Tuning a nanobody against a Dialister four helix bundle

The starting design is a 121-residue nanobody lying across the helices of a four helix bundle protein from Dialister.

Target, possibly one domain of a larger protein: MSDYRNLKVWHKSRQVTRQVYLLCQNLPDYEKFGLRSQMQRAAVSVSSNITEGSERYHYKEFIHFLEFAKASSSELENQLILCKDLNFFTYEQIKPTLELNSEVRQMINGLIRYLRQRTAEEKN

Starting nanobody: QVQLVESGGGLVQAGDSLRLSCAASGLTSSNFALGWFRQAPGREREFVASIDWSEGTTYGTDSVKGRFAISRDNAKNTMYLQMNSLKPEDTAVYYCAALYEDSRGQITIYWGQGTQVTVSS

Computed backbone of the complex, before any changes:
Amino acid sequence: MSDYRNLKVWHKSRQVTRQVYLLCQNLPDYEKFGLRSQMQRAAVSVSSNITEGSERYHYKEFIHFLEFAKASSSELENQLILCKDLNFFTYEQIKPTLELNSEVRQMINGLIRYLRQRTAEEKN
Amino acid sequence: QVQLVESGGGLVQAGDSLRLSCAASGLTSSNFALGWFRQAPGREREFVASIDWSEGTTYGTDSVKGRFAISRDNAKNTMYLQMNSLKPEDTAVYYCAALYEDSRGQITIYWGQGTQVTVSS
Repeated sequence: MSDYRNLKVWHKSRQVTRQVYLLCQNLPDYEKFGLRSQMQRAAVSVSSNITEGSERYHYKEFIHFLEFAKASSSELENQLILCKDLNFFTYEQIKPTLELNSEVRQMINGLIRYLRQRTAEEKN
Repeated sequence: QVQLVESGGGLVQAGDSLRLSCAASGLTSSNFALGWFRQAPGREREFVASIDWSEGTTYGTDSVKGRFAISRDNAKNTMYLQMNSLKPEDTAVYYCAALYEDSRGQITIYWGQGTQVTVSS
């Protein structure tokens, strides 16, 4: 399989992670082990699942991990919105991170479609 | 070791401009982001603006929209905050922060000592 460091989606997911860590510095101290921990974990899981999937020999396994990465991206989206709902951030403070995270999810979907086509070709 | 040095703060009048600088050293990759936070007396520290070094993507808070601009000099690993049309409510200690991923994959945040910005009416 290809080196995950060559995947544009991997690099984009790392950008999301860095911005989430910076945003989490504004969370109140009582959320240090709550939302802050959960958001940071969700963000890291996106790139971690991309990396683990890329090391698999079979495209079906790679797709499986990409679905986990997509789920982590959706979890992070919910947590960012929750931060706005709880008045920890304004919508404008989270908007660029939400958009970047959505871009990552769309790139994951494109990669899954590509791999599904390659899996169908391998059956022949 | 990562070190952050802020400069450019001072006492100015409302409507004036200032440019803050944050020089970062000890960063061995482009896998980092630099950001500005500020803390006014009696208030919580708040995010102002940041730039992700890998692609130069910038982020900023609405309270300073159109008045502050963040930029960088890649060669010097230096981030700038251009502060225009300053208001008394911008009075705060401005902190540089770095979010850095080292060669072992560990993510750490580093803080500078801060630079005081005081805007008198």

Numbering is sequential along each chain, rather than by an antibody scheme. The binder's CDR2 faces target K12, Q15, R18 and Q19, its CDR3 lies over R14, R18, Y21, L22 and Q25, and its framework reaches L22, Q25, N26 and E92. Every structure and every effect on binding described here comes from computation, not experiment. Each candidate is built on, and compared with, the best design so far, the incumbent.

1. What does S54E do in CDR2? The candidate ranks lower. Serine hydrogen bonds to target Q15 and R18, whereas glutamate bonds to H11 and forms a salt bridge with R18. Another acid beside binder D52 and E55 may concentrate too much negative charge in this loop.

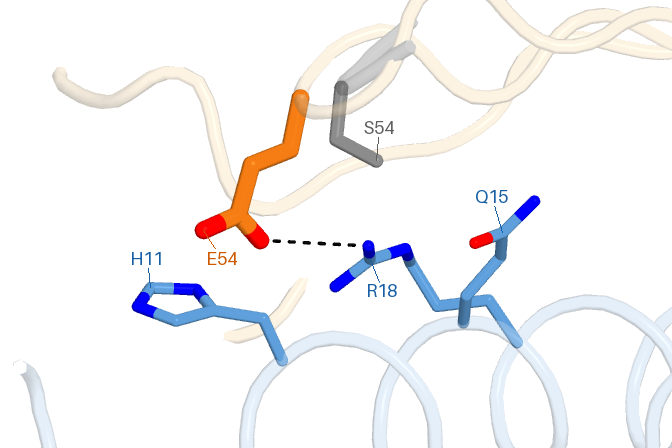
Binder S54E with target H11, Q15 and R18, showing the old side chain in gray, the new one in orange and target residues in blue. The close-ups each come from a single predicted structure, whose polar contacts are dashed; the text counts only contacts that most of the models share.

2. How do S50W and E55D fare together in CDR2? Predicted affinity is much lower. Tryptophan rests against target Q19 and L22 but gives up serine's hydrogen bond to Q19. Aspartate bonds to Q15 without glutamate's salt bridge to K12, and binder A33 leaves R18. Either replacement could contribute.

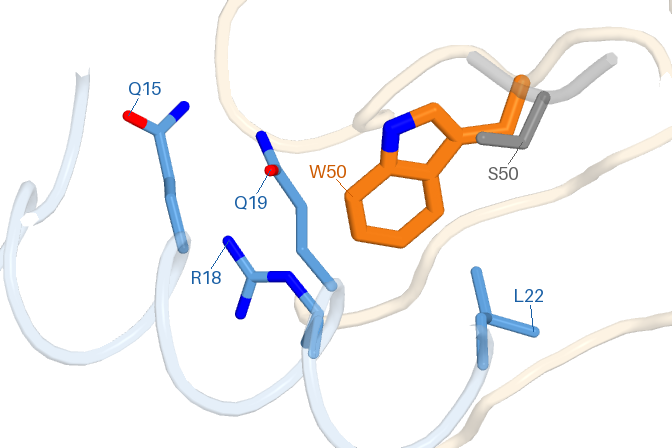
S50W with target Q15, R18, Q19 and L22.

3. What about N31M in CDR1 with Y59Q in CDR2? The pair ranks far lower, and the model cannot place it reliably. Binder N31 only grazes target R18, while Y59 lies against Q19 and P96. Losing that ring is the likelier cause, though it is not tested alone here.

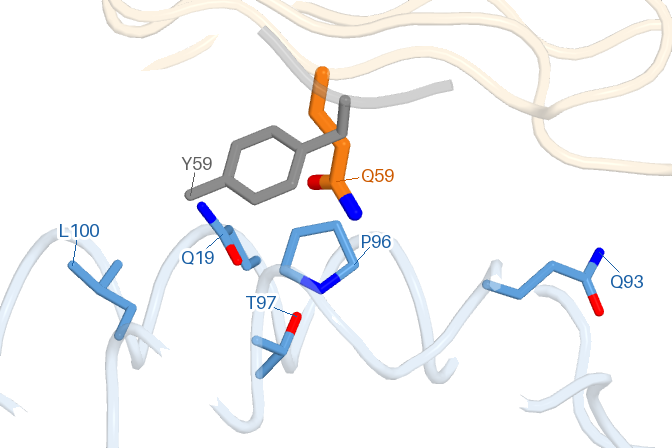
Y59Q with target Q19, Q93, P96, T97 and L100.

4. And S50W paired with D52G? This is a much poorer predicted binder, with no dependable structure. Glycine removes the side chain that meets target Q15 and pairs with R18's positive charge. Both candidates carrying W50 fare badly, suggesting that bulk near Q19 is unwelcome, but each includes a second change.

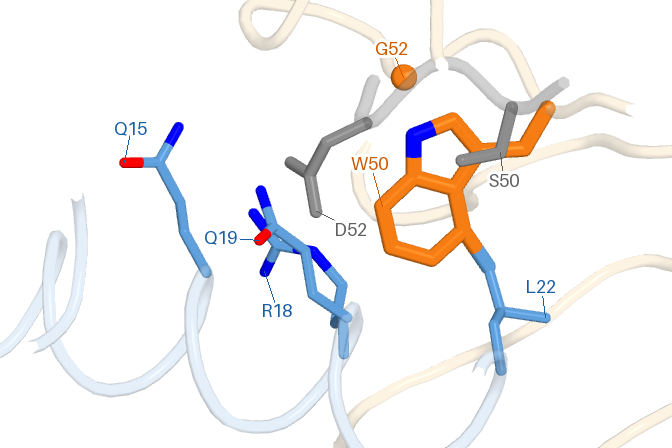
S50W and D52G with target Q15, R18, Q19 and L22.

5. What happens with I109G in CDR3? It is predicted to stabilize the complex and becomes the incumbent. Isoleucine sits against target Q25, which glycine hardly reaches. Framework R45 gains hydrogen bonds to target N26, and F37 moves from Q25 to N26, although the A33 contact with R18 and the E55 bridge to K12 are lost. Removing the side chain may let the framework settle closer.

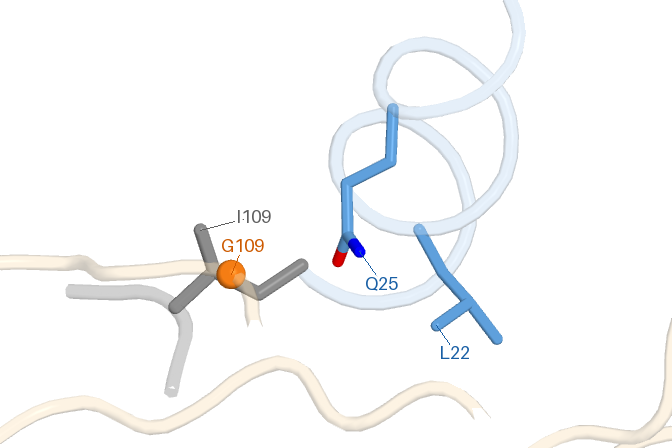
I109G with target L22 and Q25.

6. How does E55D do alongside Y110K in CDR3? The candidate ranks higher, and both replacements carry forward. Position 55 keeps its hydrogen bond to target Q15, and 110 its backbone bond to Q25. Binder S54 gains a bond to Q15, while S63 loses one to E92 and E101 loses its bridge to R14. These mixed changes do not clearly explain the gain.

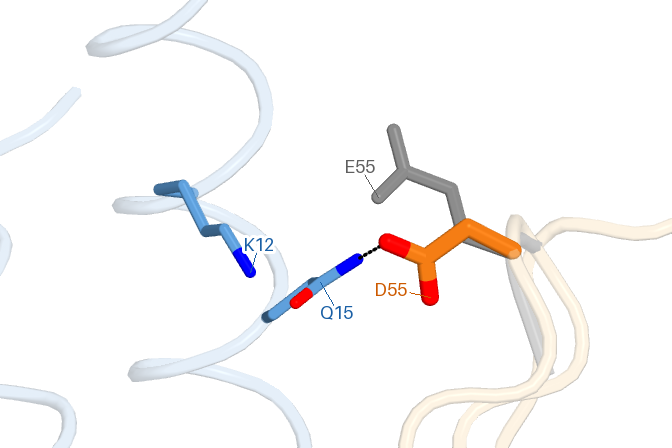
E55D with target K12 and Q15.

7. What is the effect of Y59K alone? The candidate is far less likely to bind, by the model, and its placement is uncertain. In the incumbent, tyrosine hydrogen bonds to target Q15 and covers Q19, P96 and L100. A flexible, charged lysine probably cannot replace a flat ring on this partly hydrophobic patch.

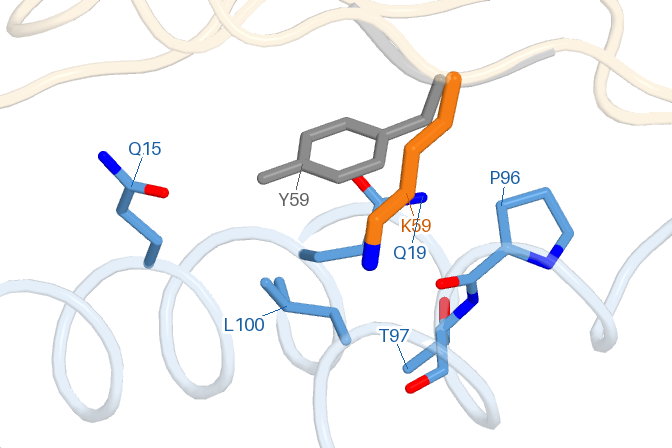
Y59K laid onto the incumbent's pose, with target Q15, Q19, P96, T97 and L100.

8. Where does L99W in CDR3 land? It ranks far lower and yields no trustworthy complex. Leucine nestles among target R18, Y21 and L22, a space that may be too tight for tryptophan's double ring.

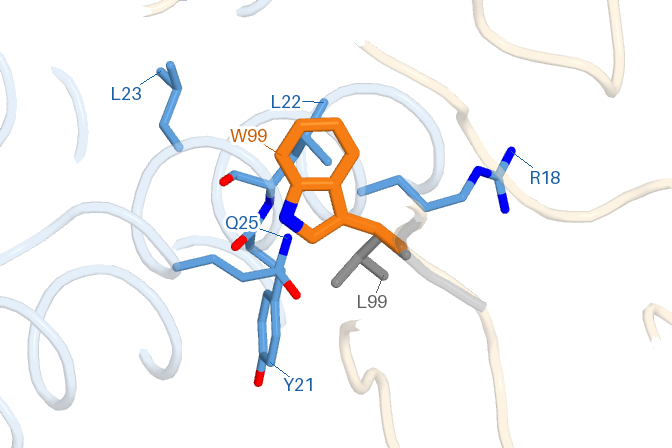
L99W laid onto the incumbent's pose, with target R18, Y21, L22, L23 and Q25.

9. What comes of D52I with K110L? Predicted affinity is much lower, and the binding geometry is unresolved. Isoleucine cannot supply aspartate's salt bridge to target R18, whereas K110 bonds to Q25 through its backbone, which leucine could also offer. That points to position 52, without isolating it.

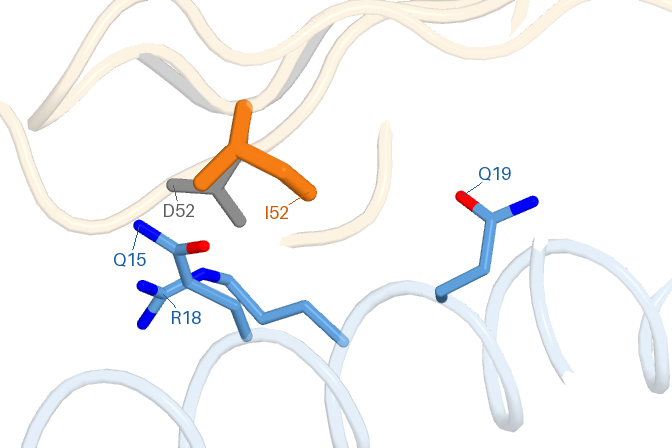
D52I laid onto the incumbent's pose, with target Q15, R18 and Q19.

10. How does G109H compare? It is predicted to destabilize the complex greatly. Histidine restores contact with target Q25, and binder E101 regains its bridge to R14, but R45 loses a hydrogen bond and packing with N26, and E46 loses its bond to Q93. As with isoleucine, a side chain here seems to hold the framework away.

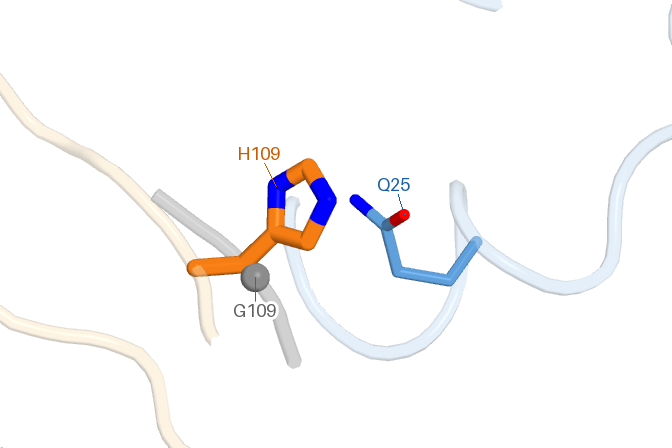
G109H with target Q25.

11. What does D55V change? The candidate is a far poorer predicted binder. Valine touches target Q15 but its side chain cannot hydrogen bond as aspartate does. Binder D52 and S54 also lose contacts with Q15, and K110 its bond to Q25, so D55 may help organize the polar network around it.

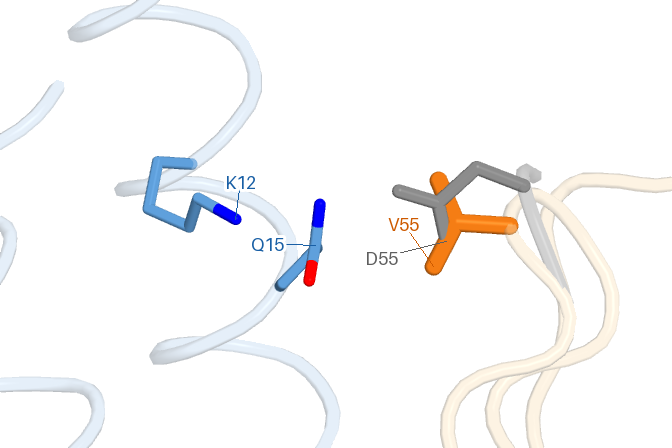
D55V with target K12 and Q15.

12. What about F32Y in CDR1 with L99F? The pair ranks far lower. Either ring at 32 merely brushes target R18. F99 contacts Y21, L22 and Q25, leaving R18, and the nanobody shifts. Despite some new contacts, binder R45 loses its hydrogen bonds to N26. Given the tryptophan result, crowding at 99 is the likelier explanation.

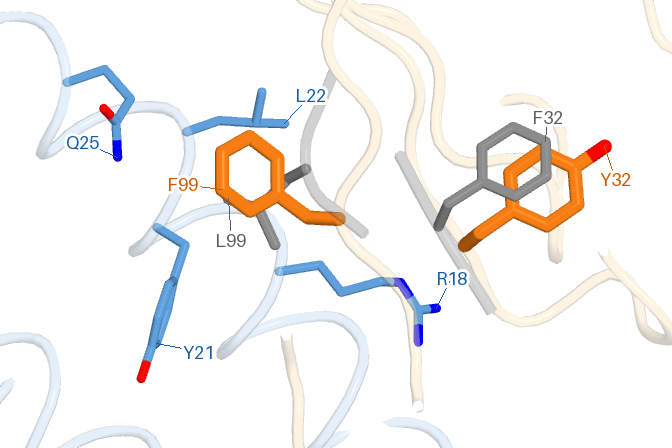
L99F and F32Y with target R18, Y21, L22 and Q25.

13. How do D55N and the CDR3 replacement A98I combine? By the model, this candidate is much less likely to bind, and no convincing arrangement emerges. Asparagine removes the charge from a residue bonded to target Q15, while isoleucine adds bulk where alanine scarcely meets L22 and Q25. Their effects cannot be separated.

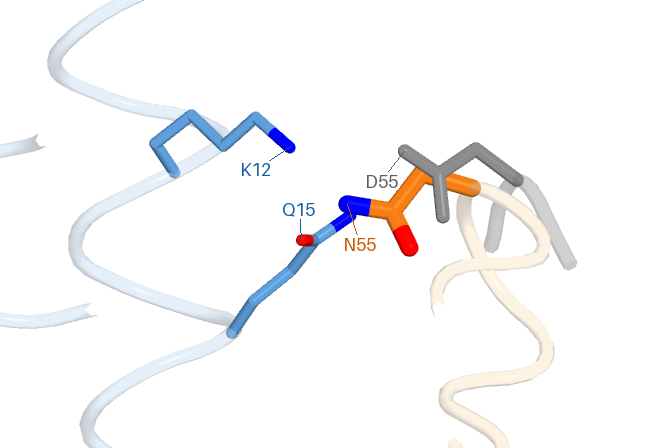
D55N laid onto the incumbent's pose, with target K12 and Q15.

14. What follows from L99V and I107F, both in CDR3? Predicted affinity is higher, and this candidate takes over as the incumbent. Valine keeps leucine's contacts with target R18, Y21 and L22. Where I107 meets only Y21, phenylalanine spreads across R14, T17, R18, Y21 and V44. Binder E101 regains its bridge to R14, though E46, Y59 and K110 lose hydrogen bonds. The smaller residue may make room for the ring, but the credit belongs to the pair.

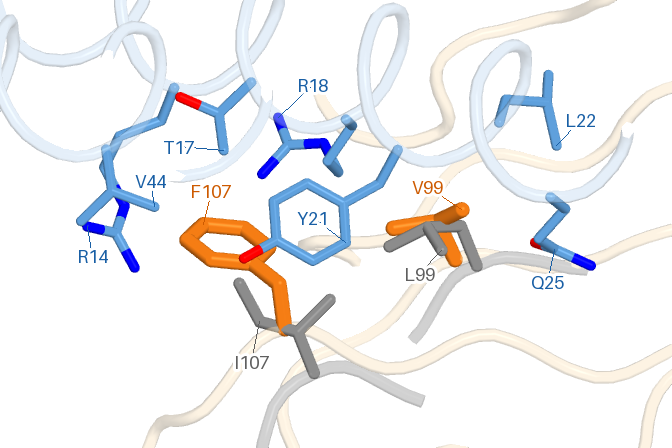
L99V and I107F with target R14, T17, R18, Y21, L22, Q25 and V44.

15. What do N31D and F32Y do in CDR1? The candidate ranks about level, so the incumbent stays. Both positions remain at the fringe of target R18. Binder Y59 regains its bond to Q15 and F107 loses touch with R14. This tolerance adds to the suspicion that L99F caused the drop in candidate 12.

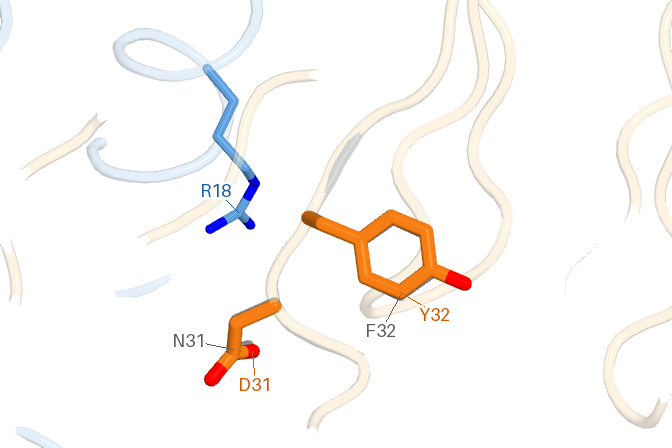
N31D and F32Y with target R18.

16. And S54Q with F107L? Predicted affinity is essentially unchanged, and neither replacement is kept. Glutamine trades serine's bond to target Q15 for one to H11 and retains R18, much as glutamate does but without the charge. Leucine keeps only T17 and Y21, while binder W111 gains contact with N26 and D62 moves clear of the like-charged E92. The ring at 107 may be dispensable, or the changes may offset each other.

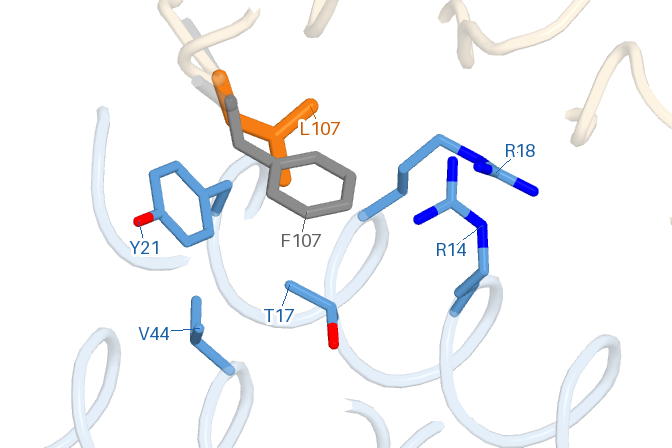
F107L with target R14, T17, R18, Y21 and V44.

The best design overall is candidate 14, which carries E55D, L99V, I107F, I109G and Y110K. It ranks far higher than the start, and its interface is predicted with confidence.

Final nanobody: QVQLVESGGGLVQAGDSLRLSCAASGLTSSNFALGWFRQAPGREREFVASIDWSDGTTYGTDSVKGRFAISRDNAKNTMYLQMNSLKPEDTAVYYCAAVYEDSRGQFTGKWGQGTQVTVSS

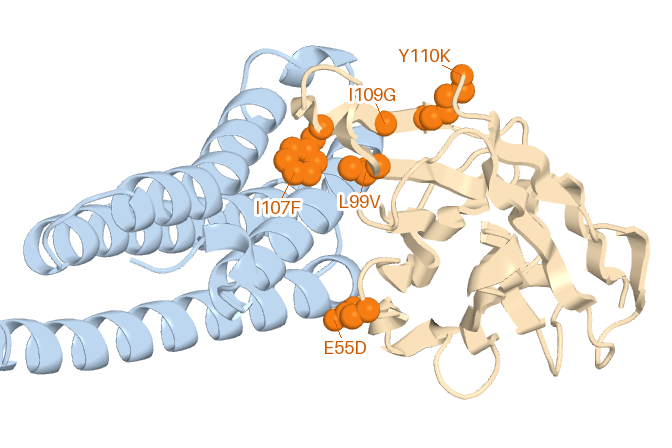
The final complex, with the target in pale blue, the binder in pale orange and side chains that differ from the start as orange spheres.

Against this target, the predictions favor a polar CDR2 around target Q15, R18 and Q19: a small serine at binder position 50, aspartates at 52 and 55, and a neutral hydrogen bonder at 54. They also favor tyrosine at 59 to cover target P96 and L100. In CDR3, they prefer valine or leucine at 99 against target Y21 and L22, a hydrophobic side chain at 107, and glycine at 109, which seems to let framework R45 engage target N26. They disfavor large rings at 99, bulk at 109, glutamate at 54, valine at 55 and lysine at 59. Tryptophan at 50 and loss of the acid at 52 also look worth avoiding, though both appear only in paired replacements.